# Reshaping a minibinder against DNA polymerase III subunit chi

The binder covered a largely loop-built surface of *Pseudomonas aeruginosa* DNA polymerase III subunit chi, where aromatic rings and prolines lay beside acidic side chains.

Target sequence: MTRVDFYVIPSADPSARLQVACRLAEKAWRQGMQVYLHCADEAQRSELDGRLWSFRGEAFIPHSLAEEDAEAPVALGLGEPPGNHRDLLINLTLEAPGFVPNFSRVAELVVEEPAIRQAARDKFRFYREQGYPLQDHRLPRI

Starting minibinder, 77 residues: NPSEAELVAAAKKIRSDAKAKNDAGEMTEELAVEFLGKIRDVKNALEPEMPEAKAQYIEVKAMLIRIYVPVWPEANQ

Predicted structure:
Amino acid sequence: MTRVDFYVIPSADPSARLQVACRLAEKAWRQGMQVYLHCADEAQRSELDGRLWSFRGEAFIPHSLAEEDAEAPVALGLGEPPGNHRDLLINLTLEAPGFVPNFSRVAELVVEEPAIRQAARDKFRFYREQGYPLQDHRLPRI
Amino acid sequence: NPSEAELVAAAKKIRSDAKAKNDAGEMTEELAVEFLGKIRDVKNALEPEMPEAKAQYIEVKAMLIRIYVPVWPEANQ
Repeated sequence: MTRVDFYVIPSADPSARLQVACRLAEKAWRQGMQVYLHCADEAQRSELDGRLWSFRGEAFIPHSLAEEDAEAPVALGLGEPPGNHRDLLINLTLEAPGFVPNFSRVAELVVEEPAIRQAARDKFRFYREQGYPLQDHRLPRI
Repeated sequence: NPSEAELVAAAKKIRSDAKAKNDAGEMTEELAVEFLGKIRDVKNALEPEMPEAKAQYIEVKAMLIRIYVPVWPEANQ
């Protein structure tokens, strides 16, 4: 059964989600997981791609755009994931995608920005109504 | 500004050099990261009107990732 984790970030800046997304993707990859980063638009995906290239300086988080290399352990996409990515979905969009059940875990990232916060409440209700195990994590200031 | 032909040549050299190191059993994680840095330079110089250079970047990056992620001999034990 897919487990859903909400990460509550003490920031009003929408880009704070990108930093947390990189940390989650790195941790998951080091545990042997195939990760899909579901991006809202091309500008967000491009920014996230750049952050992943230089996230730690000493190591590379092996990533690619999903349509460029579907076998990369961390894939970035705007739509449906490659078939290989089933371990962790990191959702950077305002909606719960239809492919949520394909994944073992889903990470939702919440900031204090009003539209993101409202979408997070709507998604939390939706996941609860569908019967997904839910947990929220309140992150320290970053 | 590099031309598309120059970027294609750069990507092909990265591929050839990385393949040579890997086939010789000389690839290390640090060296693979260096090759990834070089292919990132190609990516950063791409312009929208360079489809051949983009295709080379995609191919070479995919090859480098497969060398980097758990295709090490010890990872396959």

Binder helices 2 and 3 met target Trp29, Trp53, Phe60, Pro62 and Pro73, and formed salt bridges to target Asp49, Asp69 and Glu71. All structures and outcomes here were computed, not measured. Each candidate was built on and compared with the incumbent, the best design so far.

## A62N

Binder Ala62, in helix 3, grazed target Asp69. The replacement A62N loosened the predicted grip. The asparagine packed against Asp69 and hydrogen-bonded to the backbone of target Glu68, but binder Ile65 left target Phe60. Such nearby shifts may have outweighed the new bond.

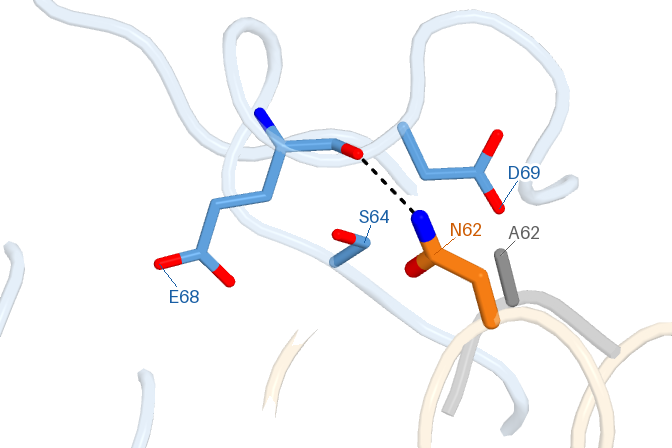
A62N is shown with the old side chain in gray, the new in orange, and target Ser64, Glu68 and Asp69 in blue. These views use one predicted model apiece and draw its polar contacts as dashes; some don't hold up in repeat predictions, and the text doesn't count them.

## W72Y

Binder Trp72, in a loop, had no lasting target contact. Carrying W72Y, the binder formed a stronger predicted interaction and became the incumbent. The tyrosine only brushed target Trp29, too little to explain the gain.

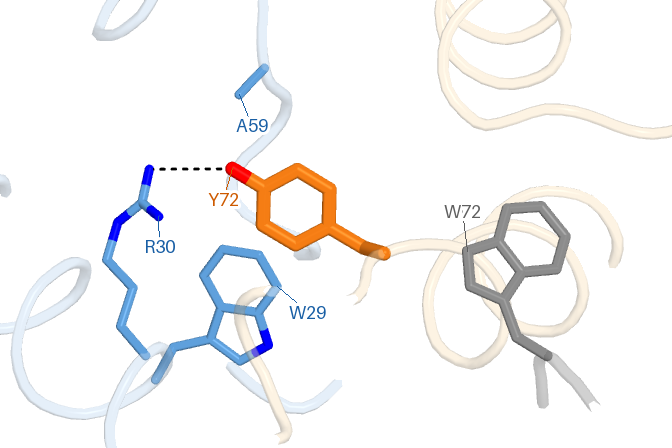
W72Y is shown near target Trp29, Arg30 and Ala59, with the old binder overlaid on the new pose.

## G37K and Y57F

Binder Gly37, in helix 2, lacked a steady partner, while Tyr57, in helix 3, skimmed target Trp53 and Glu68. Predicted binding of the G37K/Y57F candidate showed a gain, and both replacements were kept. The lysine hydrogen-bonded to the backbone of target Gly57, and the phenylalanine settled against Trp53. Either could have helped.

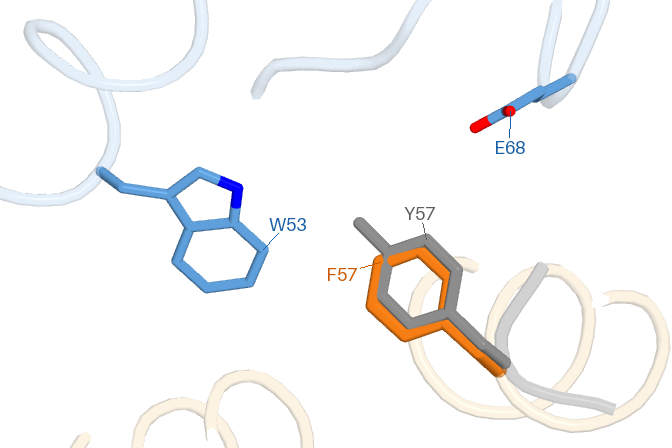
Y57F is shown beside target Trp53 and Glu68.

## L36Q and A45K

In binder helix 2, Leu36 rested on target Phe60, while Ala45 made no regular contact. The L36Q/A45K candidate was predicted to be a weaker binder than the incumbent. The glutamine met target Trp53 and Phe60, and the lysine found no partner. Placing a polar amide among aromatic rings may have been costly, although neither replacement was tested alone.

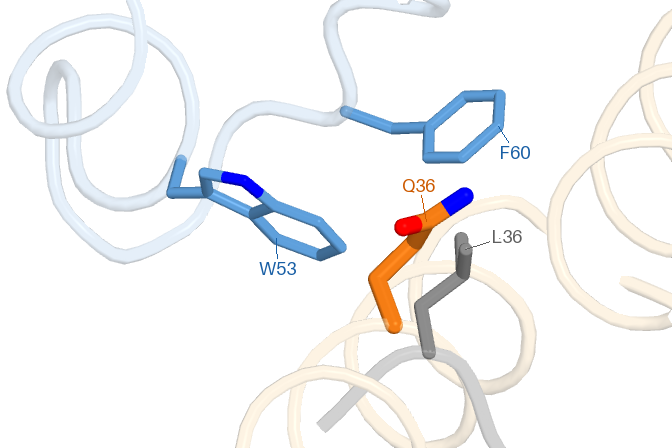
L36Q is shown with target Trp53 and Phe60.

## I58M and I65N

In binder helix 3, Ile58 lay against target Glu68, and Ile65 against target Phe60 and Pro62. I58M with I65N left the modelled grip about as it was, and the incumbent stayed. Methionine preserved the Glu68 contact. Asparagine gave up Phe60 but hydrogen-bonded to target Ser64, Asp69 and the His63 backbone, perhaps an even trade.

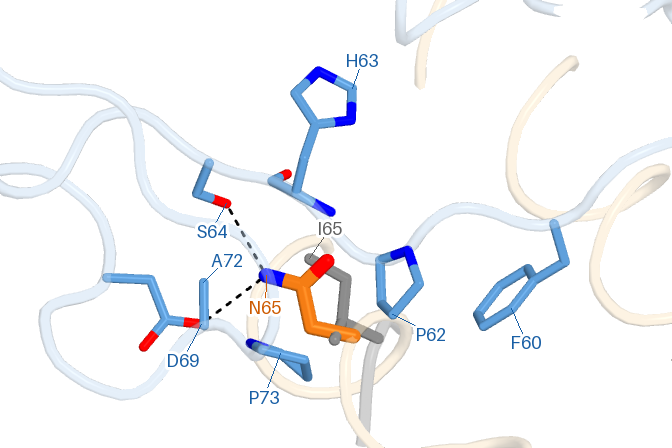
I65N is shown among target residues including Phe60, Pro62, His63, Ser64 and Asp69.

## I58R and A62R

Binder Ile58 and Ala62 leaned on target Glu68 and Asp69, respectively. Carrying I58R and A62R, the binder formed a far weaker predicted interaction. Yet binder Arg58 made a salt bridge with Glu68, and Arg62 bonded to that residue's backbone. These contacts did not explain the loss, though exposed charge pairs often repay little of the cost of shedding water.

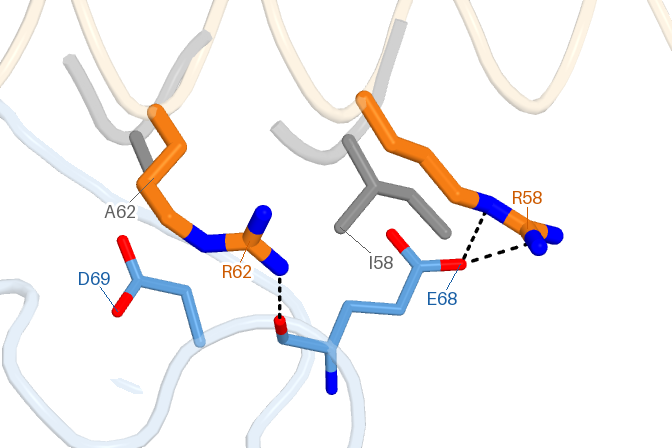
I58R and A62R are shown with target Glu68 and Asp69.

## A62K and R66H

Binder Ala62 touched target Asp69, with which binder Arg66, also in helix 3, formed a salt bridge. For A62K with R66H, the result was a loss of predicted binding. The lysine stayed against Asp69 and the histidine met target Glu71, but the salt bridge disappeared, a plausible cause.

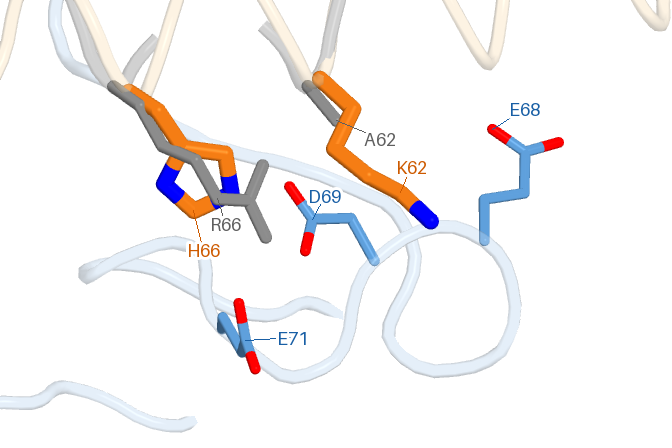
R66H and A62K are shown with target Glu68, Asp69 and Glu71.

## I58H and E74D

Binder Ile58 contacted target Glu68, while the binder's loop residue Glu74 grazed target Arg30. Set against the incumbent, the I58H/E74D candidate was a much weaker predicted binder. Histidine hydrogen-bonded to Glu68, aspartate had no steady contact, and binder Lys43 lost its salt bridge to target Asp49. Position 58 may prefer a nonpolar side chain, but the pairing left the cause uncertain.

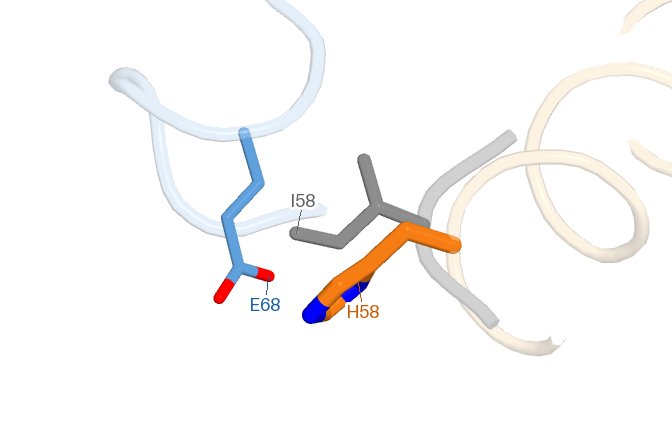
I58H is shown beside target Glu68.

## R66H

Binder Arg66, the salt-bridge partner of target Asp69, was next replaced alone. R66H greatly loosened the predicted grip. Histidine, shorter and mostly uncharged, held no steady target contact, suggesting that this acidic stretch called for arginine's reach and charge.

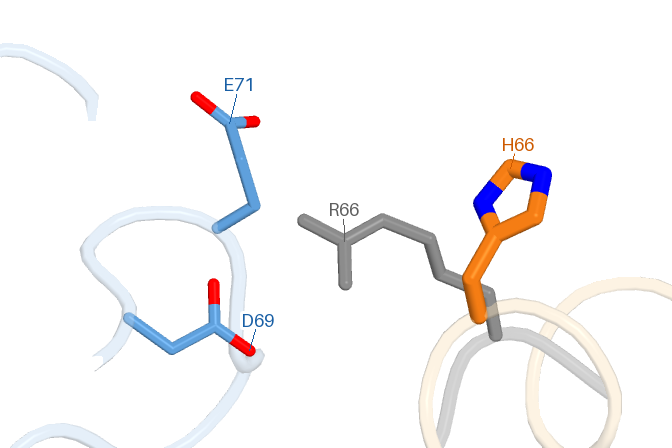
R66H is shown with target Asp69 and Glu71.

## I58N and V69F

In binder helix 3, Ile58 met target Glu68, and Val69 nestled against target Pro62 and Pro73. With I58N and V69F, the computed interaction was far weaker than the incumbent's. Asparagine still touched Glu68, whereas phenylalanine kept Pro73 but lost Pro62. An oversized ring, added polarity at position 58, or both could have been responsible.

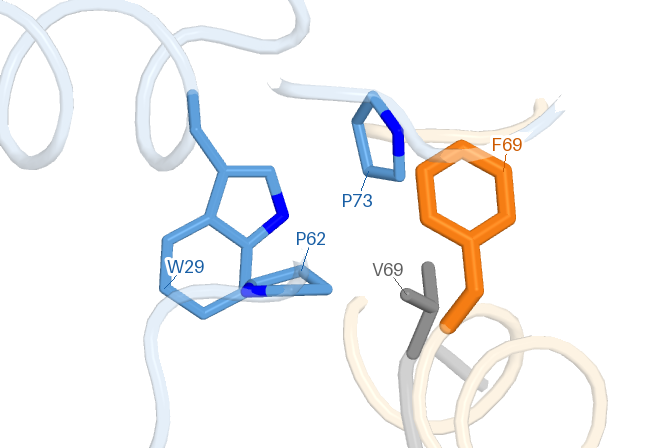
V69F is shown with target Trp29, Pro62 and Pro73.

## A62K

Binder Ala62 sat against target Asp69. For A62K alone, predicted binding was roughly at parity with the incumbent, which was retained. Lysine kept that contact and bonded to the backbone of target Glu68. This tolerance pointed to R66H as the liability in the earlier pair. Asparagine had made the same contacts and fared worse, so they alone did not account for the outcomes here.

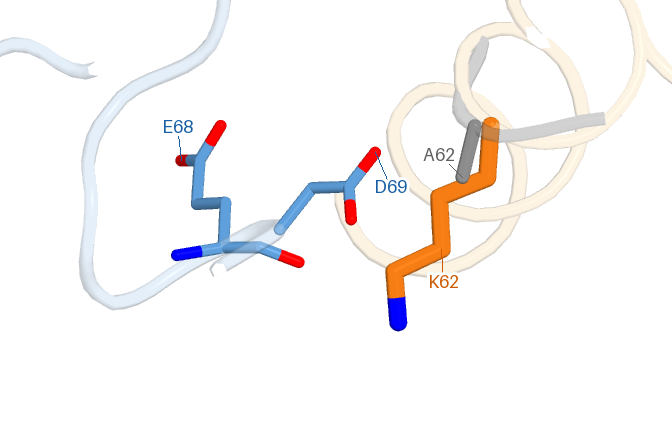
A62K is shown with target Glu68 and Asp69.

## V33N

Binder Val33, in helix 2, rested on target Ala59. The V33N candidate was predicted to bind far more weakly than the incumbent. Asparagine hydrogen-bonded to the backbone of target Glu58 and Phe60, but binder Tyr68 and Val69 lost their packing against target Phe60 and Pro62, respectively. The new bonds may have drawn the binder out of its nonpolar seat.

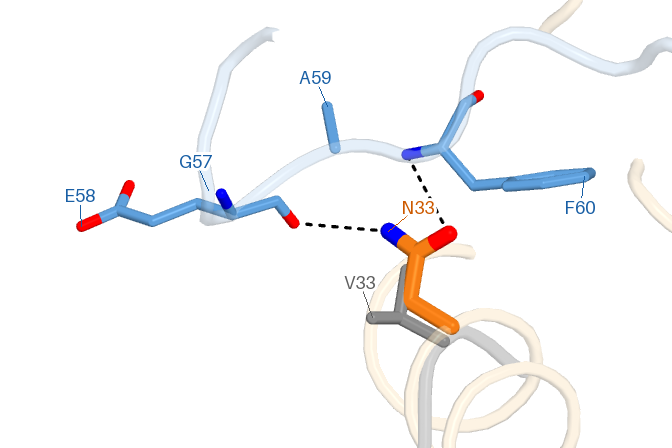
V33N is shown beside target Gly57, Glu58, Ala59 and Phe60.

## K61S

Binder Lys61, in helix 3, lay along target Trp53 and bonded to the backbone of target His63. K61S left the predicted grip essentially unchanged and was not adopted. Serine scarcely reached Trp53, but binder Ile39 now packed there, and binder Leu36 and Lys37 met target Phe55, possibly compensating.

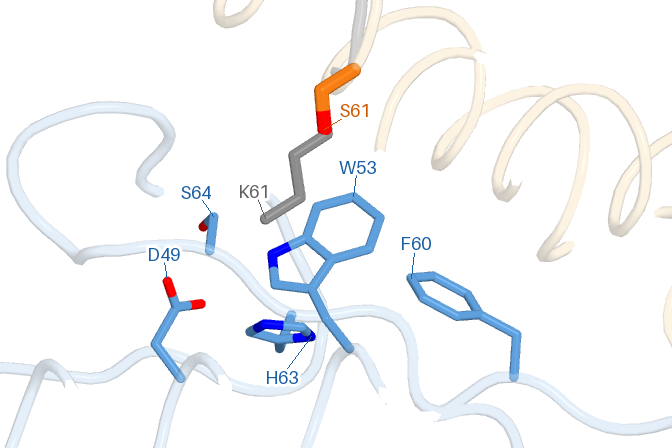
K61S is shown with target Asp49, Trp53, Phe60, His63 and Ser64.

## I39P and N76Y

Binder Ile39, in helix 2, brushed target Trp53, and the binder's loop residue Asn76 had no steady partner. Carrying I39P and N76Y, the binder formed a much weaker predicted interaction. It could not be placed reliably, so no contacts could be read. Proline probably disrupted the helix, although its effect was not isolated.

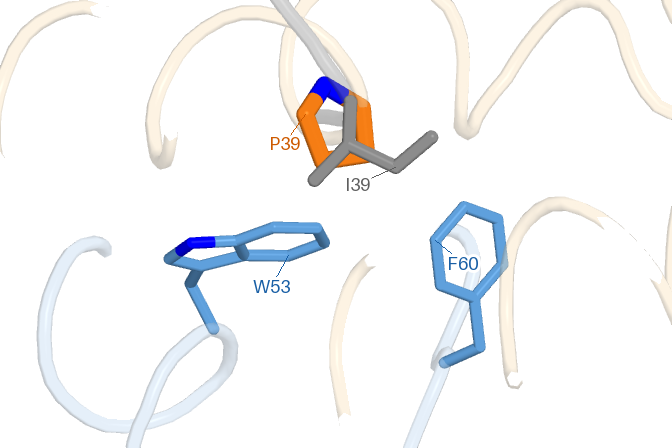
I39P is shown with target Trp53 and Phe60, with the old binder overlaid on the new pose.

## E29L and I39L

In binder helix 2, Glu29 made no consistent contact, and Ile39 lightly touched target Trp53. For E29L with I39L, the result was a gain in predicted binding, and this candidate became the incumbent. Binder Leu29 packed against target Glu58, while Leu39 still only grazed Trp53. Binder Val33 and Leu36 gained contact with target Phe55. This packing, or the removal of a negative charge near Glu58, may have helped, but neither replacement could be credited alone.

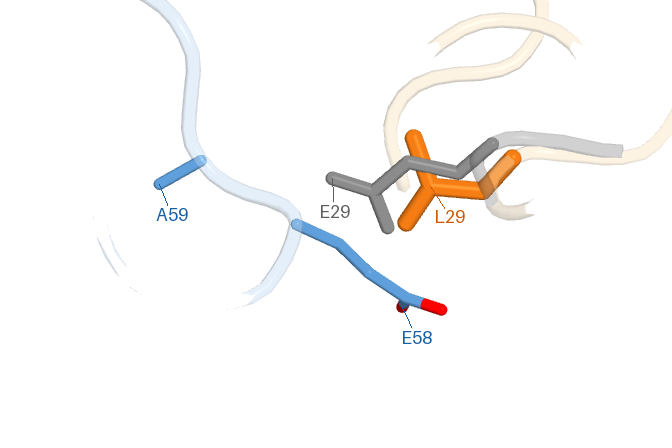
E29L is shown beside target Glu58 and Ala59.

## V69Y

Binder Val69 now fitted against target Trp29, Pro62 and Pro73. Set against the incumbent, the V69Y candidate was a far weaker predicted binder. Tyrosine kept the prolines but lost Trp29, and binder Val33, Leu36 and Lys37 left target Phe55. As with phenylalanine, a large ring seemed a poor fit here.

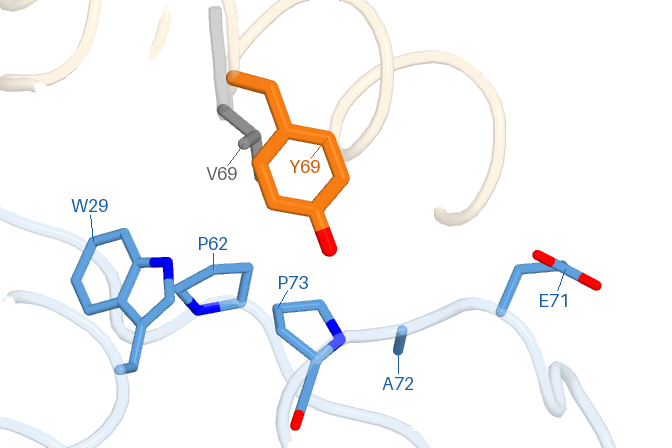
V69Y is shown among target residues including Trp29, Pro62 and Pro73.

## W72Y, G37K, Y57F, E29L and I39L together

The best design carried these five replacements. It was predicted to bind far better than the starting design, with a confidently modelled interface.

Final sequence: NPSEAELVAAAKKIRSDAKAKNDAGEMTLELAVEFLKKLRDVKNALEPEMPEAKAQFIEVKAMLIRIYVPVYPEANQ

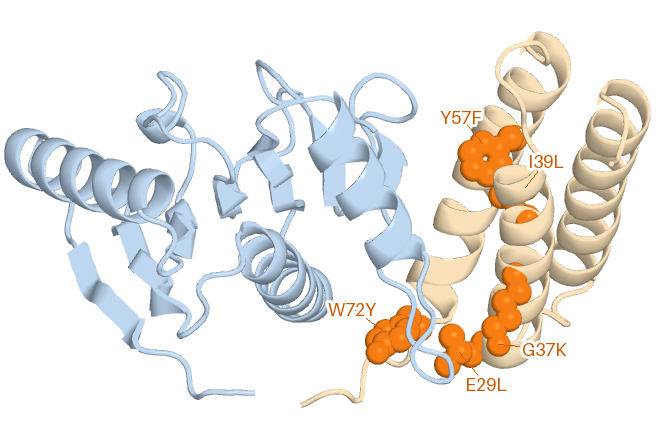
The final complex is shown with the target in pale blue, the binder in pale orange, and the replaced side chains as orange spheres.

The predictions favored a binder with a nonpolar core to its interface: Val33 and Leu36 on target Phe55, Leu36 and Tyr68 on target Phe60, Phe57 on target Trp53, and a compact Val69 against target Trp29, Pro62 and Pro73. Around it, they favored binder Arg66 paired with target Asp69, tyrosine at 72, and probably a nonpolar residue at 58. Binder Leu29, Lys37, Leu39 and Phe57 were supported only as members of pairs, and Arg40 and Tyr68 were never varied. Binder positions 61, 62 and 65 tolerated some change.

The predictions disfavored histidine at binder position 66 and asparagine at 33 or 62. They also went against aromatic rings at 69 and, less certainly, glutamine at 36 and proline within helix 2. An added hydrogen bond or salt bridge was no reliable route to tighter predicted binding, particularly when existing packing was lost.